# Refining an antibody Fv against a DUF3168 domain-containing protein

The starting design was an antibody Fv modelled across a largely helical face of a DUF3168 domain-containing protein from Gammaproteobacteria. Every structure and binding outcome here was computed, and none was measured.

Target: MSYEAQLHALLAPLLQGRLYPDVPPEPVIYPCAVYQQMGGQSVWFNEGSTPEQKHARVQLTVWADSRAQANTLIREIEDQVCAGLPTAESFGAAIAVHEPLLHKYGARLDFGLWYVDP

Starting design: VH: QVQLVQSGAEVKKPGSSVKVSCKASGGSLSSRSNMISWVRQAPGQGLEWMGGIVPSLGIQNYAQKFQGRVTITADESTSTAYMELSSLRSEDTAVYYCARNRGYRRFDVWGQGTTVTVSS VL: DIQMTQSPSSVSTSVGDRVTITCRASQDIIYFLAWYQQKPGKAPKLLIYDASTLQSGVPSRFSGSGSGTDFTLTISTLQPEDFATYYCQQHFGLSWTFGGGTKVDIK

The predicted pose of the binder on its target:
């Protein structure tokens, strides 16, 4: 199962399903989250077989109507990913992000996720 | 130790609405990673998830079957969740449970159930 | 919606027997599955979550296994208090569903 499907399965209850790659669809409904793969690797088995597991570094950003909601969401998201995917890694503390023209509050966290290509 | 206590049994006519309450004691509804859900069970039948609320975020999720007929709310000041089901039919006769879902993965605390009977 | 198919629908058995109940999901749900016990007139009780993790306070004779689409609840040595109906429940995504139940009765 792809890491995208895994994230959606875990996080949909927190976001009413509003989890999107890259950018949310217009009109944007808040709160929502976006994710972007920032890197990754394939793990090969020693005997030249096709890798059965892949690793993605995924940046996730929530956008919300208040700083409190954004901070609560990103912490809940971290809990769900780390508890729901035992091999997942959370990289650092969530950081606040700002979109100057939207007056919306962002919080961002990176994850290391293991998955199997469909 | 959290306990969920529900309101008493109700008898309703078709076309009316029912509102069932679920009060938490020994803990807060707004604890991190908690969802309060409603699950019903018709006589002799299995369990059916209707929807839930994440009180800390004010976010509701509803099963598609009940979308438009069910409203789930929470009042944090009284530690009480509510489920209102409208346009009642005889097939809505069931026991209605509230349940705490911890981590959005398991229903670890259940209310005692509220029997709703819909009859002419 | 993800359909959960339980089998058998009922089983007649004796104290001391090993009981196995299966649950099949209509799609891959990884290990996002819980098991509940329900006695007549009572609310369900959580036994197992995440397919195999035993809830605190549940006797070790209960165990769960499986991943993907096929899951199993096992009662290794049935006790008199274990006569009940058992339900599986998937918690994958937004729309959570239960299996149809398995009634475990005294033979």
């Amino acid at each position: 199962m792809s890491y995208e499907a895994q994230l959606h399965a875990l996080l949909a209850p927190l976001l009413q399903g509003r989890l999107y790659p890259d950018v949310p669809p217009e009109p944007v409904i808040y709160p929502c989250a976006v994710y972007q793969q920032m890197g990754g690797q394939s793990v090969w088995f020693n005997e030249g077989s096709t890798p059965e597991q892949k690793h993605a570094r995924v940046q996730l950003t929530v956008w919300a109507d208040s700083r409190a909601q954004a901070n609560t969401l990103i912490r809940e998201i971290e809990d769900q990913v780390c508890a729901g995917l035992p091999t997942a890694e959370s990289f650092g503390a969530a950081i606040a992000v700002h979109e100057p023209l939207l007056h919306k509050y962002g919080a961002r966290l990176d994850f290391g996720l293991w998955y199997v290509d469909p | 130790q959290v306990q969920l206590v529900q309101s008493g049994a109700e008898v309703k006519k078709p076309g009316s609405s029912v509102k069932v309450s679920c009060k938490a004691s020994g803990g807060s509804l707004s604890s991190r990673s908690n969802m309060i859900s409603w699950v019903r069970q018709a006589p002799g039948q299995g369990l059916e998830w209707m929807g839930g609320i994440v009180p800390s975020l004010g976010i509701q999720n509803y099963a598609q079957k009940f979308q438009g007929r069910v409203t789930i709310t929470a009042d944090e000041s009284t530690s009480t969740a509510y489920m209102e089901l409208s346009s009642l039919r005889s097939e809505d006769t069931a026991v209605y449970y509230c349940a705490r879902n911890r981590g959005y993965r398991r229903f670890d605390v259940w209310g005692q159930g509220t029997t709703v009977t819909v009859s002419s | 919606d993800i359909q959960m198919t339980q089998s058998p629908s009922s089983v007649s058995t004796s104290v001391g027997d090993r009981v196995t109940i299966t649950c099949r999901a209509s799609q891959d749900i990884i290990y996002f599955l819980a098991w509940y016990q329900q006695k007549p007139g009572k609310a369900p009780k959580l036994l197992i979550y995440d397919a195999s993790t035993l809830q605190s306070g549940v006797p070790s004779r209960f165990s769960g296994s499986g991943s993907g689409t096929d899951f199993t609840l096992t009662i290794s040595t049935l006790q008199p208090e274990d006569f009940a109906t058992y339900y599986c429940q998937q918690h994958f995504g937004l729309s959570w569903t239960f299996g149809g139940g398995t009634k475990v009765d005294i033979k």

Numbering is sequential along each chain. H: and L: mark the binder's heavy and light chains, and unprefixed residues belong to the target.

CDR-H1 met the acidic E76 and D79, CDR-H2 reached from T72 and L73 to P13 and Q16, and CDR-H3 lay against L14, Q80 and A83. The light chain covered M1, A9, L10 and the helix end at G84. Each step altered the best design so far, called the working design.

## 1. H:Q60E + L:W96R

In CDR-H2, H:Q60 hydrogen-bonded to Q16 through its backbone, while L:W96 in CDR-L3 only grazed P13. The variant probably bound better, by prediction, and became the working design.

Both new residues kept those contacts, and H:I59 and H:N61 gained packing against L14 and P13, respectively. Any benefit may therefore have been indirect, through a closer fit of CDR-H2.

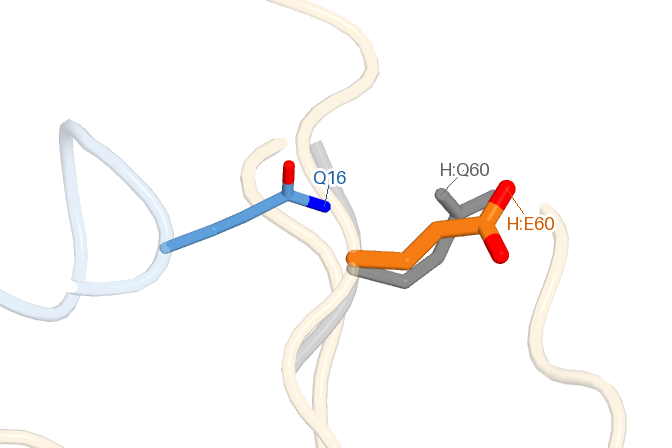
H:Q60E is shown beside Q16, with the old side chain gray, the new one orange and the target blue. Only one of the repeated predictions is pictured each time, with dashes for its possible hydrogen bonds; the text follows the consensus of the predictions, so the two can differ.

## 2. H:V54I + H:Y104V + L:H91Y + L:L94I

H:Y104 in CDR-H3 lay against P13, L14 and Q80 and hydrogen-bonded to E76, while H:V54 in CDR-H2 brushed P13. In CDR-L3, L:H91 skimmed A9 and L:L94 rested on A12 and Q16. These substitutions produced tighter predicted binding and were carried forward.

H:I54 reached L14, H:V104 kept only P13, L:I94 retained its partners and L:Y91 made no lasting contact. H:S56 now hydrogen-bonded to E76, and H:L57 gained L14 and E76. Removing the bulky tyrosine may have let CDR-H2 settle closer, though no substitution was tested alone.

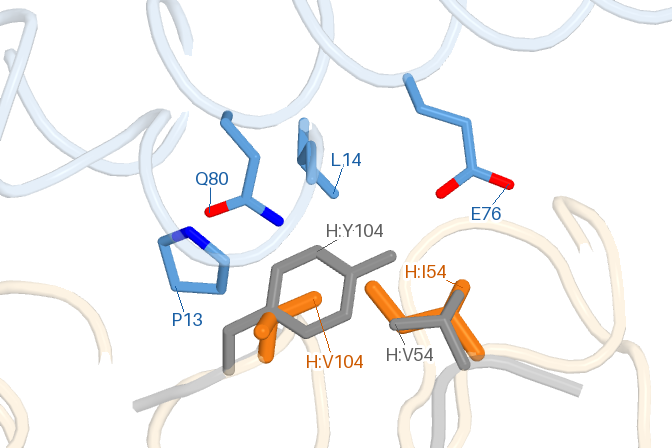
H:Y104V and H:V54I are shown with P13, L14, E76 and Q80.

## 3. H:R32H + L:Y31F

H:R32 in CDR-H1 leaned on E76 and formed a salt bridge with D79, while L:Y31 in CDR-L1 hydrogen-bonded to the G84 backbone. Against the working design, the variant ranked lower for predicted binding and was dropped.

Both replacements made only glancing contact, and H:L57 lost L14 and E76. Histidine is shorter than arginine and mostly uncharged, making the missing salt bridge a plausible cause, although phenylalanine also lacks tyrosine's hydroxyl.

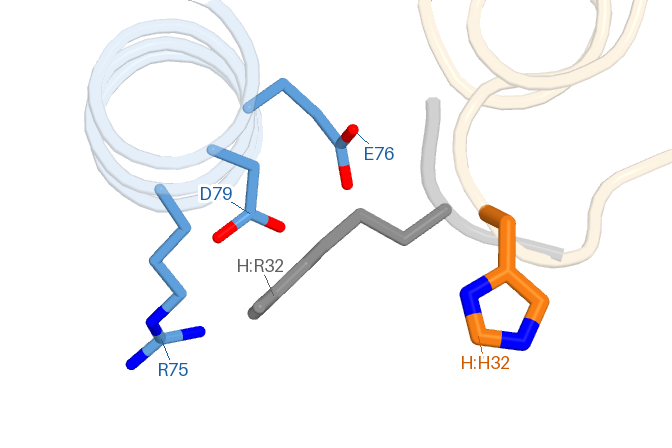
H:R32H is shown with R75, E76 and D79.

## 4. H:L57V + L:Y31N

H:L57 in CDR-H2 covered L14, T72, L73 and E76, and L:Y31 bonded to G84. The variant was predicted to bind about equally and was not kept.

H:V57 held T72 and L73 and added a backbone hydrogen bond to Q69, perhaps offsetting its shorter reach. L:N31 hardly met G84, suggesting that the tyrosine's bond was dispensable.

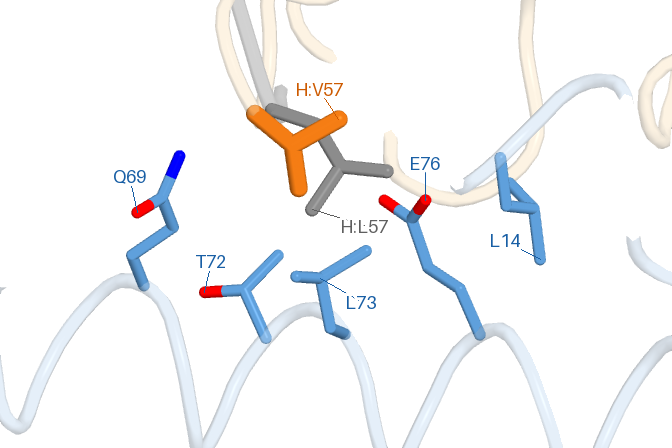
H:L57V is shown with L14, Q69, T72, L73 and E76.

## 5. H:S56N + H:I59L + H:N61G + L:R96K

In CDR-H2, H:S56 hydrogen-bonded to E76, H:I59 touched Q16 and P31, and H:N61 pressed against P13 and bonded to its backbone. L:R96 grazed P13. The result was far weaker predicted binding, and the set was discarded.

The variant could not be placed reliably, leaving its contacts unknown. Glycine may have loosened CDR-H2 while removing its hold on P13.

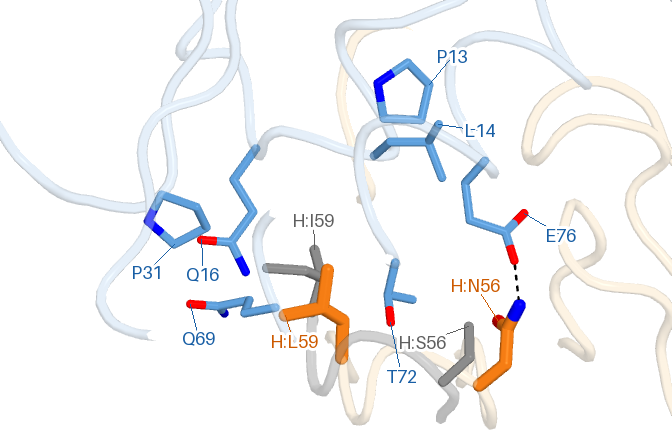
H:I59L and H:S56N are shown with target residues including Q16, P31 and E76.

## 6. L:Y31V + L:G93E

L:G93 in CDR-L3 shared a backbone-to-backbone hydrogen bond with A9, and L:Y31 bonded to G84. The variant ranked far below the working design for predicted binding and was rejected.

Neither new residue held a stable contact, and H:L57 lost L14. Since losing the L:Y31 bond was tolerated in step 4, the likelier cause was glutamate crowding a spot where glycine let the backbones meet.

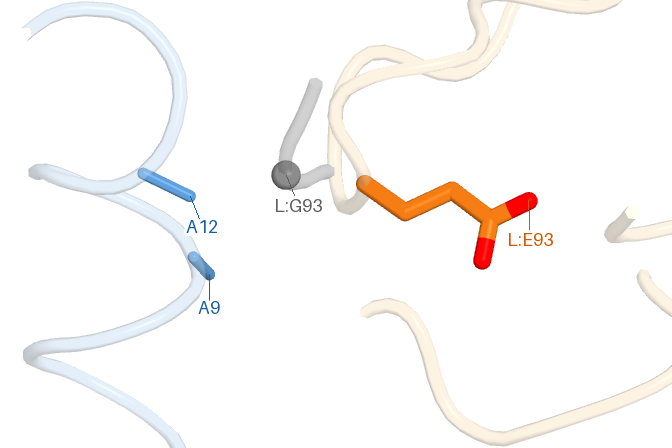
L:G93E is shown with A9 and A12.

## 7. H:L57P + H:R105S

H:L57 spanned L14, T72, L73 and E76, while H:R105 in CDR-H3 lightly touched Q80, A83 and G84. As modelled, the variant probably bound far worse, and it was set aside.

H:P57 met only Q69 and L73, and H:S105 made no lasting contact. H:V104 gained Q80, but H:S56 lost its bond to E76. Proline's rigid backbone may have distorted CDR-H2 where valine had been tolerated, though losing the arginine could also have mattered.

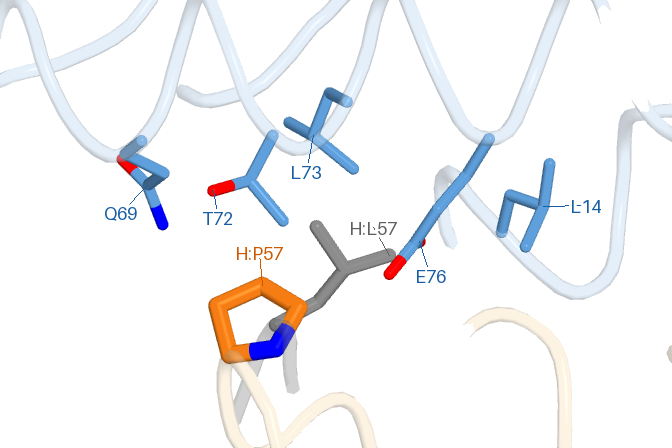
H:L57P is shown with L14, Q69, T72, L73 and E76.

## 8. H:S33V + H:I59V + H:N61I + L:I30T

The backbone of H:S33 in CDR-H1 hydrogen-bonded to E76, H:I59 touched Q16 and P31, and H:N61 bonded to P13. L:I30 in CDR-L1 rested on M1. These substitutions produced much weaker computed binding, and none was retained.

Plain packing replaced the E76 bond, H:V59 lost P31, and H:I61 merely brushed P13 and Q16, while L:T30 kept M1. Putting branched hydrophobic residues at hydrogen-bonding positions was the likely cost.

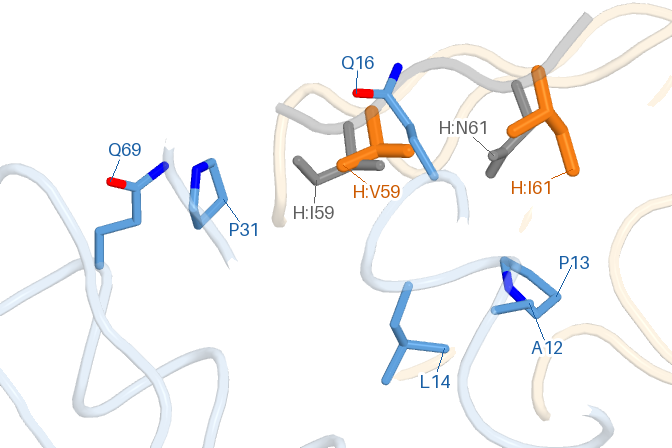
H:I59V and H:N61I are shown with target residues including P13, Q16 and P31.

## 9. H:I59T + L:F32W

H:I59 sat against Q16 and P31, and L:F32 in CDR-L1 against A9 and L10. Benchmarked against the working design, the variant ranked higher for predicted binding and replaced it.

H:T59 packed against L14 and Q16 and hydrogen-bonded to the L14 backbone. L:W32 kept A9 and L10, reached L85 and bonded to the G84 backbone. Each side chain brought a hydrogen-bond donor while still packing, which plausibly helped, but their shares were not separated.

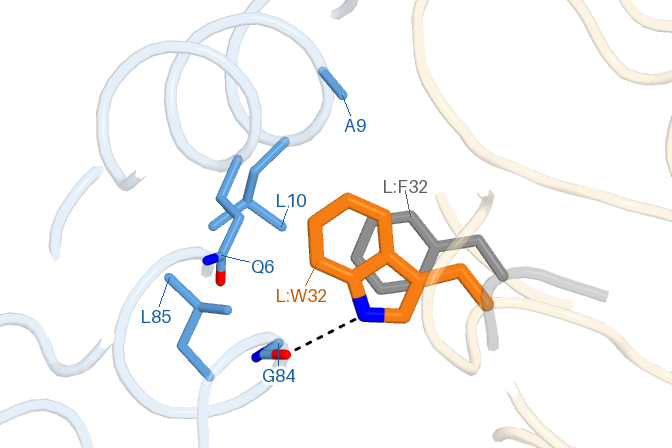
L:F32W is shown with Q6, A9, L10, G84 and L85.

## 10. H:S33K + H:L57P + H:T59G + H:E60L

H:S33 hydrogen-bonded to E76 and D79, H:T59 to L14 and H:E60 to Q16, while H:L57 covered the patch around L73. The variant was expected to bind far worse and was discarded.

No dependable complex emerged, so contacts could not explain the loss. Proline and glycine together may have disrupted CDR-H2.

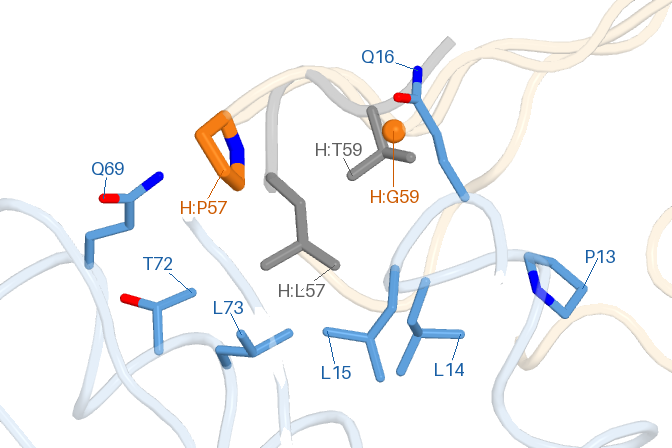
H:L57P and H:T59G, laid onto the earlier design's pose, are shown with target residues including L14, Q16, T72 and L73.

## 11. H:L29I + H:V104P + L:Y31N + L:W32F

H:L29 in CDR-H1 had no regular partner, and H:V104 touched P13, L14 and Q80. L:Y31 and L:W32 bonded to G84, the latter also covering A9, L10 and L85. The combination gave weaker predicted binding and was dropped.

H:I29 stayed uninvolved, H:P104 kept only Q80, and the G84 bonds and L85 packing vanished. L:I30 gained Q6, but H:N61 stopped packing against P13. Thinner contact around both P13 and G84 may have been responsible.

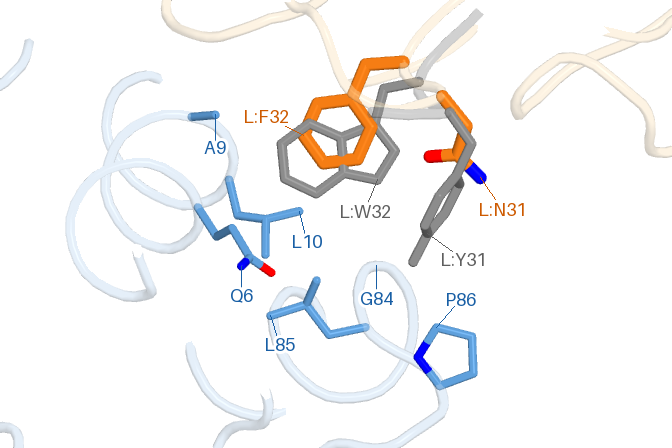
L:W32F and L:Y31N are shown with Q6, A9, L10, G84, L85 and P86.

## 12. H:G103H + H:R106W

In CDR-H3, the H:G103 backbone hydrogen-bonded to Q80, and H:R106 made no stable contact. The variant ranked about level with the working design for predicted binding and was not adopted.

H:H103 kept the bond and added packing against A83, while H:W106 remained unengaged. This backbone bond apparently did not require glycine.

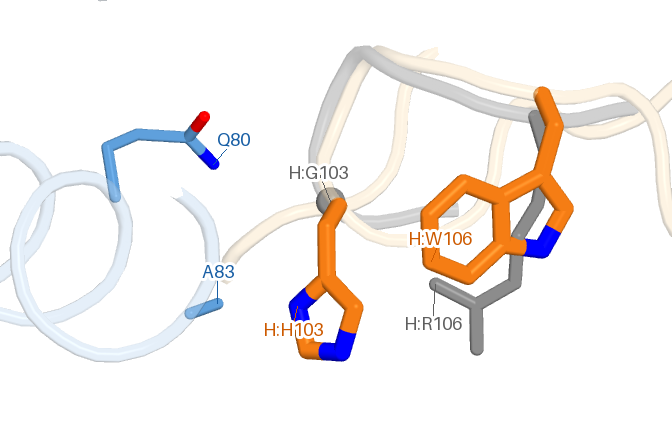
H:G103H and H:R106W are shown with Q80 and A83.

## 13. H:I54V + H:V104I

H:I54 lay on L14, and H:V104 on P13, L14 and Q80. The modelled variant probably bound about equally, so the working design stood.

H:V54 only skimmed P13 and L14, whereas H:I104 kept its predecessor's partners. The patch seemed to tolerate modest size changes among aliphatic side chains.

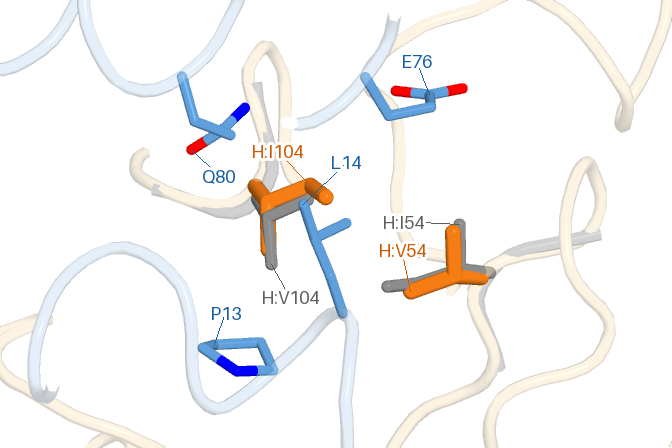
H:V104I and H:I54V are shown with P13, L14, E76 and Q80.

## 14. H:P55M + H:T59I + H:G103Y + H:V104A

H:P55 in CDR-H2 had no lasting contact, H:T59 bonded to L14, H:G103 bonded to Q80, and H:V104 touched P13, L14 and Q80. These substitutions left predicted binding essentially unaltered and were not kept.

H:M55 stayed unengaged, H:I59 packed without the hydrogen bond, and H:A104 kept only P13. H:L57 lost L14 and L:W32 lost L85. H:Y103 retained the Q80 bond and spread over D79 and A83, possibly compensating.

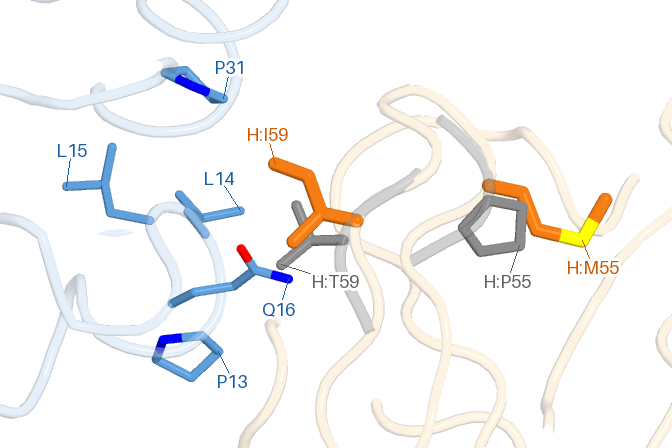
H:T59I and H:P55M are shown with P13, L14, L15, Q16 and P31.

## 15. H:G103H + L:Y31N

H:G103 hydrogen-bonded to Q80, and L:Y31 to G84. Compared with the working design, the variant ranked about equally for predicted binding and was not carried forward.

H:H103 again kept Q80 and added A83, and L:I30 gained Q6. L:N31 lost stable contact, and L:W32 gave up L85 and its G84 bond. Those contacts were apparently either replaceable or of modest value.

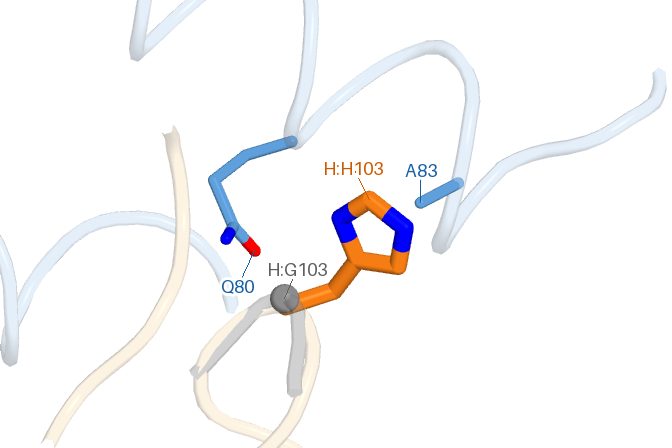
H:G103H is shown with Q80 and A83.

## The final design

The best design came from step 9 and ranked far above the start for predicted binding, with a confidently modelled interface. It carried H:V54I + H:I59T + H:Q60E + H:Y104V + L:F32W + L:H91Y + L:L94I + L:W96R.

Final design: VH: QVQLVQSGAEVKKPGSSVKVSCKASGGSLSSRSNMISWVRQAPGQGLEWMGGIIPSLGTENYAQKFQGRVTITADESTSTAYMELSSLRSEDTAVYYCARNRGVRRFDVWGQGTTVTVSS VL: DIQMTQSPSSVSTSVGDRVTITCRASQDIIYWLAWYQQKPGKAPKLLIYDASTLQSGVPSRFSGSGSGTDFTLTISTLQPEDFATYYCQQYFGISRTFGGGTKVDIK

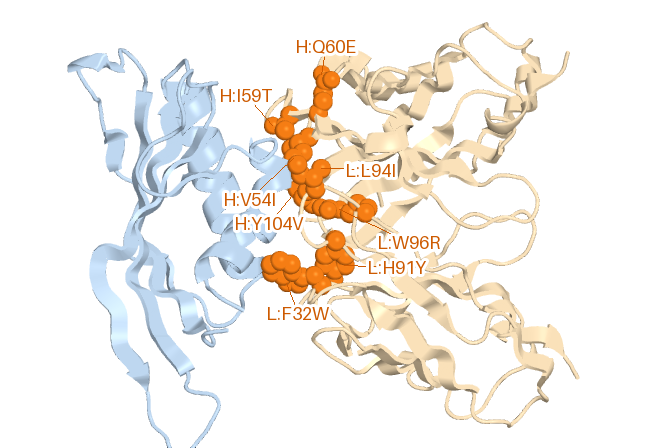
The final complex is shown with the target pale blue, the binder pale orange and side chains that differ from the start as orange spheres.

## What this target wants from a binder

Because substitutions came in groups, single-position preferences are inferences. The predictions favored aliphatic side chains at H:54, H:57 and H:104 over the hydrophobic patch of P13, L14 and L73, with some freedom in size. Around it they favored polar partners: arginine at H:32 for D79, serines at H:33 and H:56 near E76, and asparagine at H:61 for the P13 backbone.

They also favored glycine at L:93 against A9, and tryptophan at L:32 paired with threonine at H:59, although that pair's hydrogen bonds were not individually essential. Glutamate at H:60 with arginine at L:96 was preferred without a clear direct explanation, while L:31 and H:103 tolerated change.

The predictions argued against proline at H:57 or H:104, glycine at H:59 or H:61, branched hydrophobic residues at H:33 or H:61, histidine at H:32 and glutamate at L:93.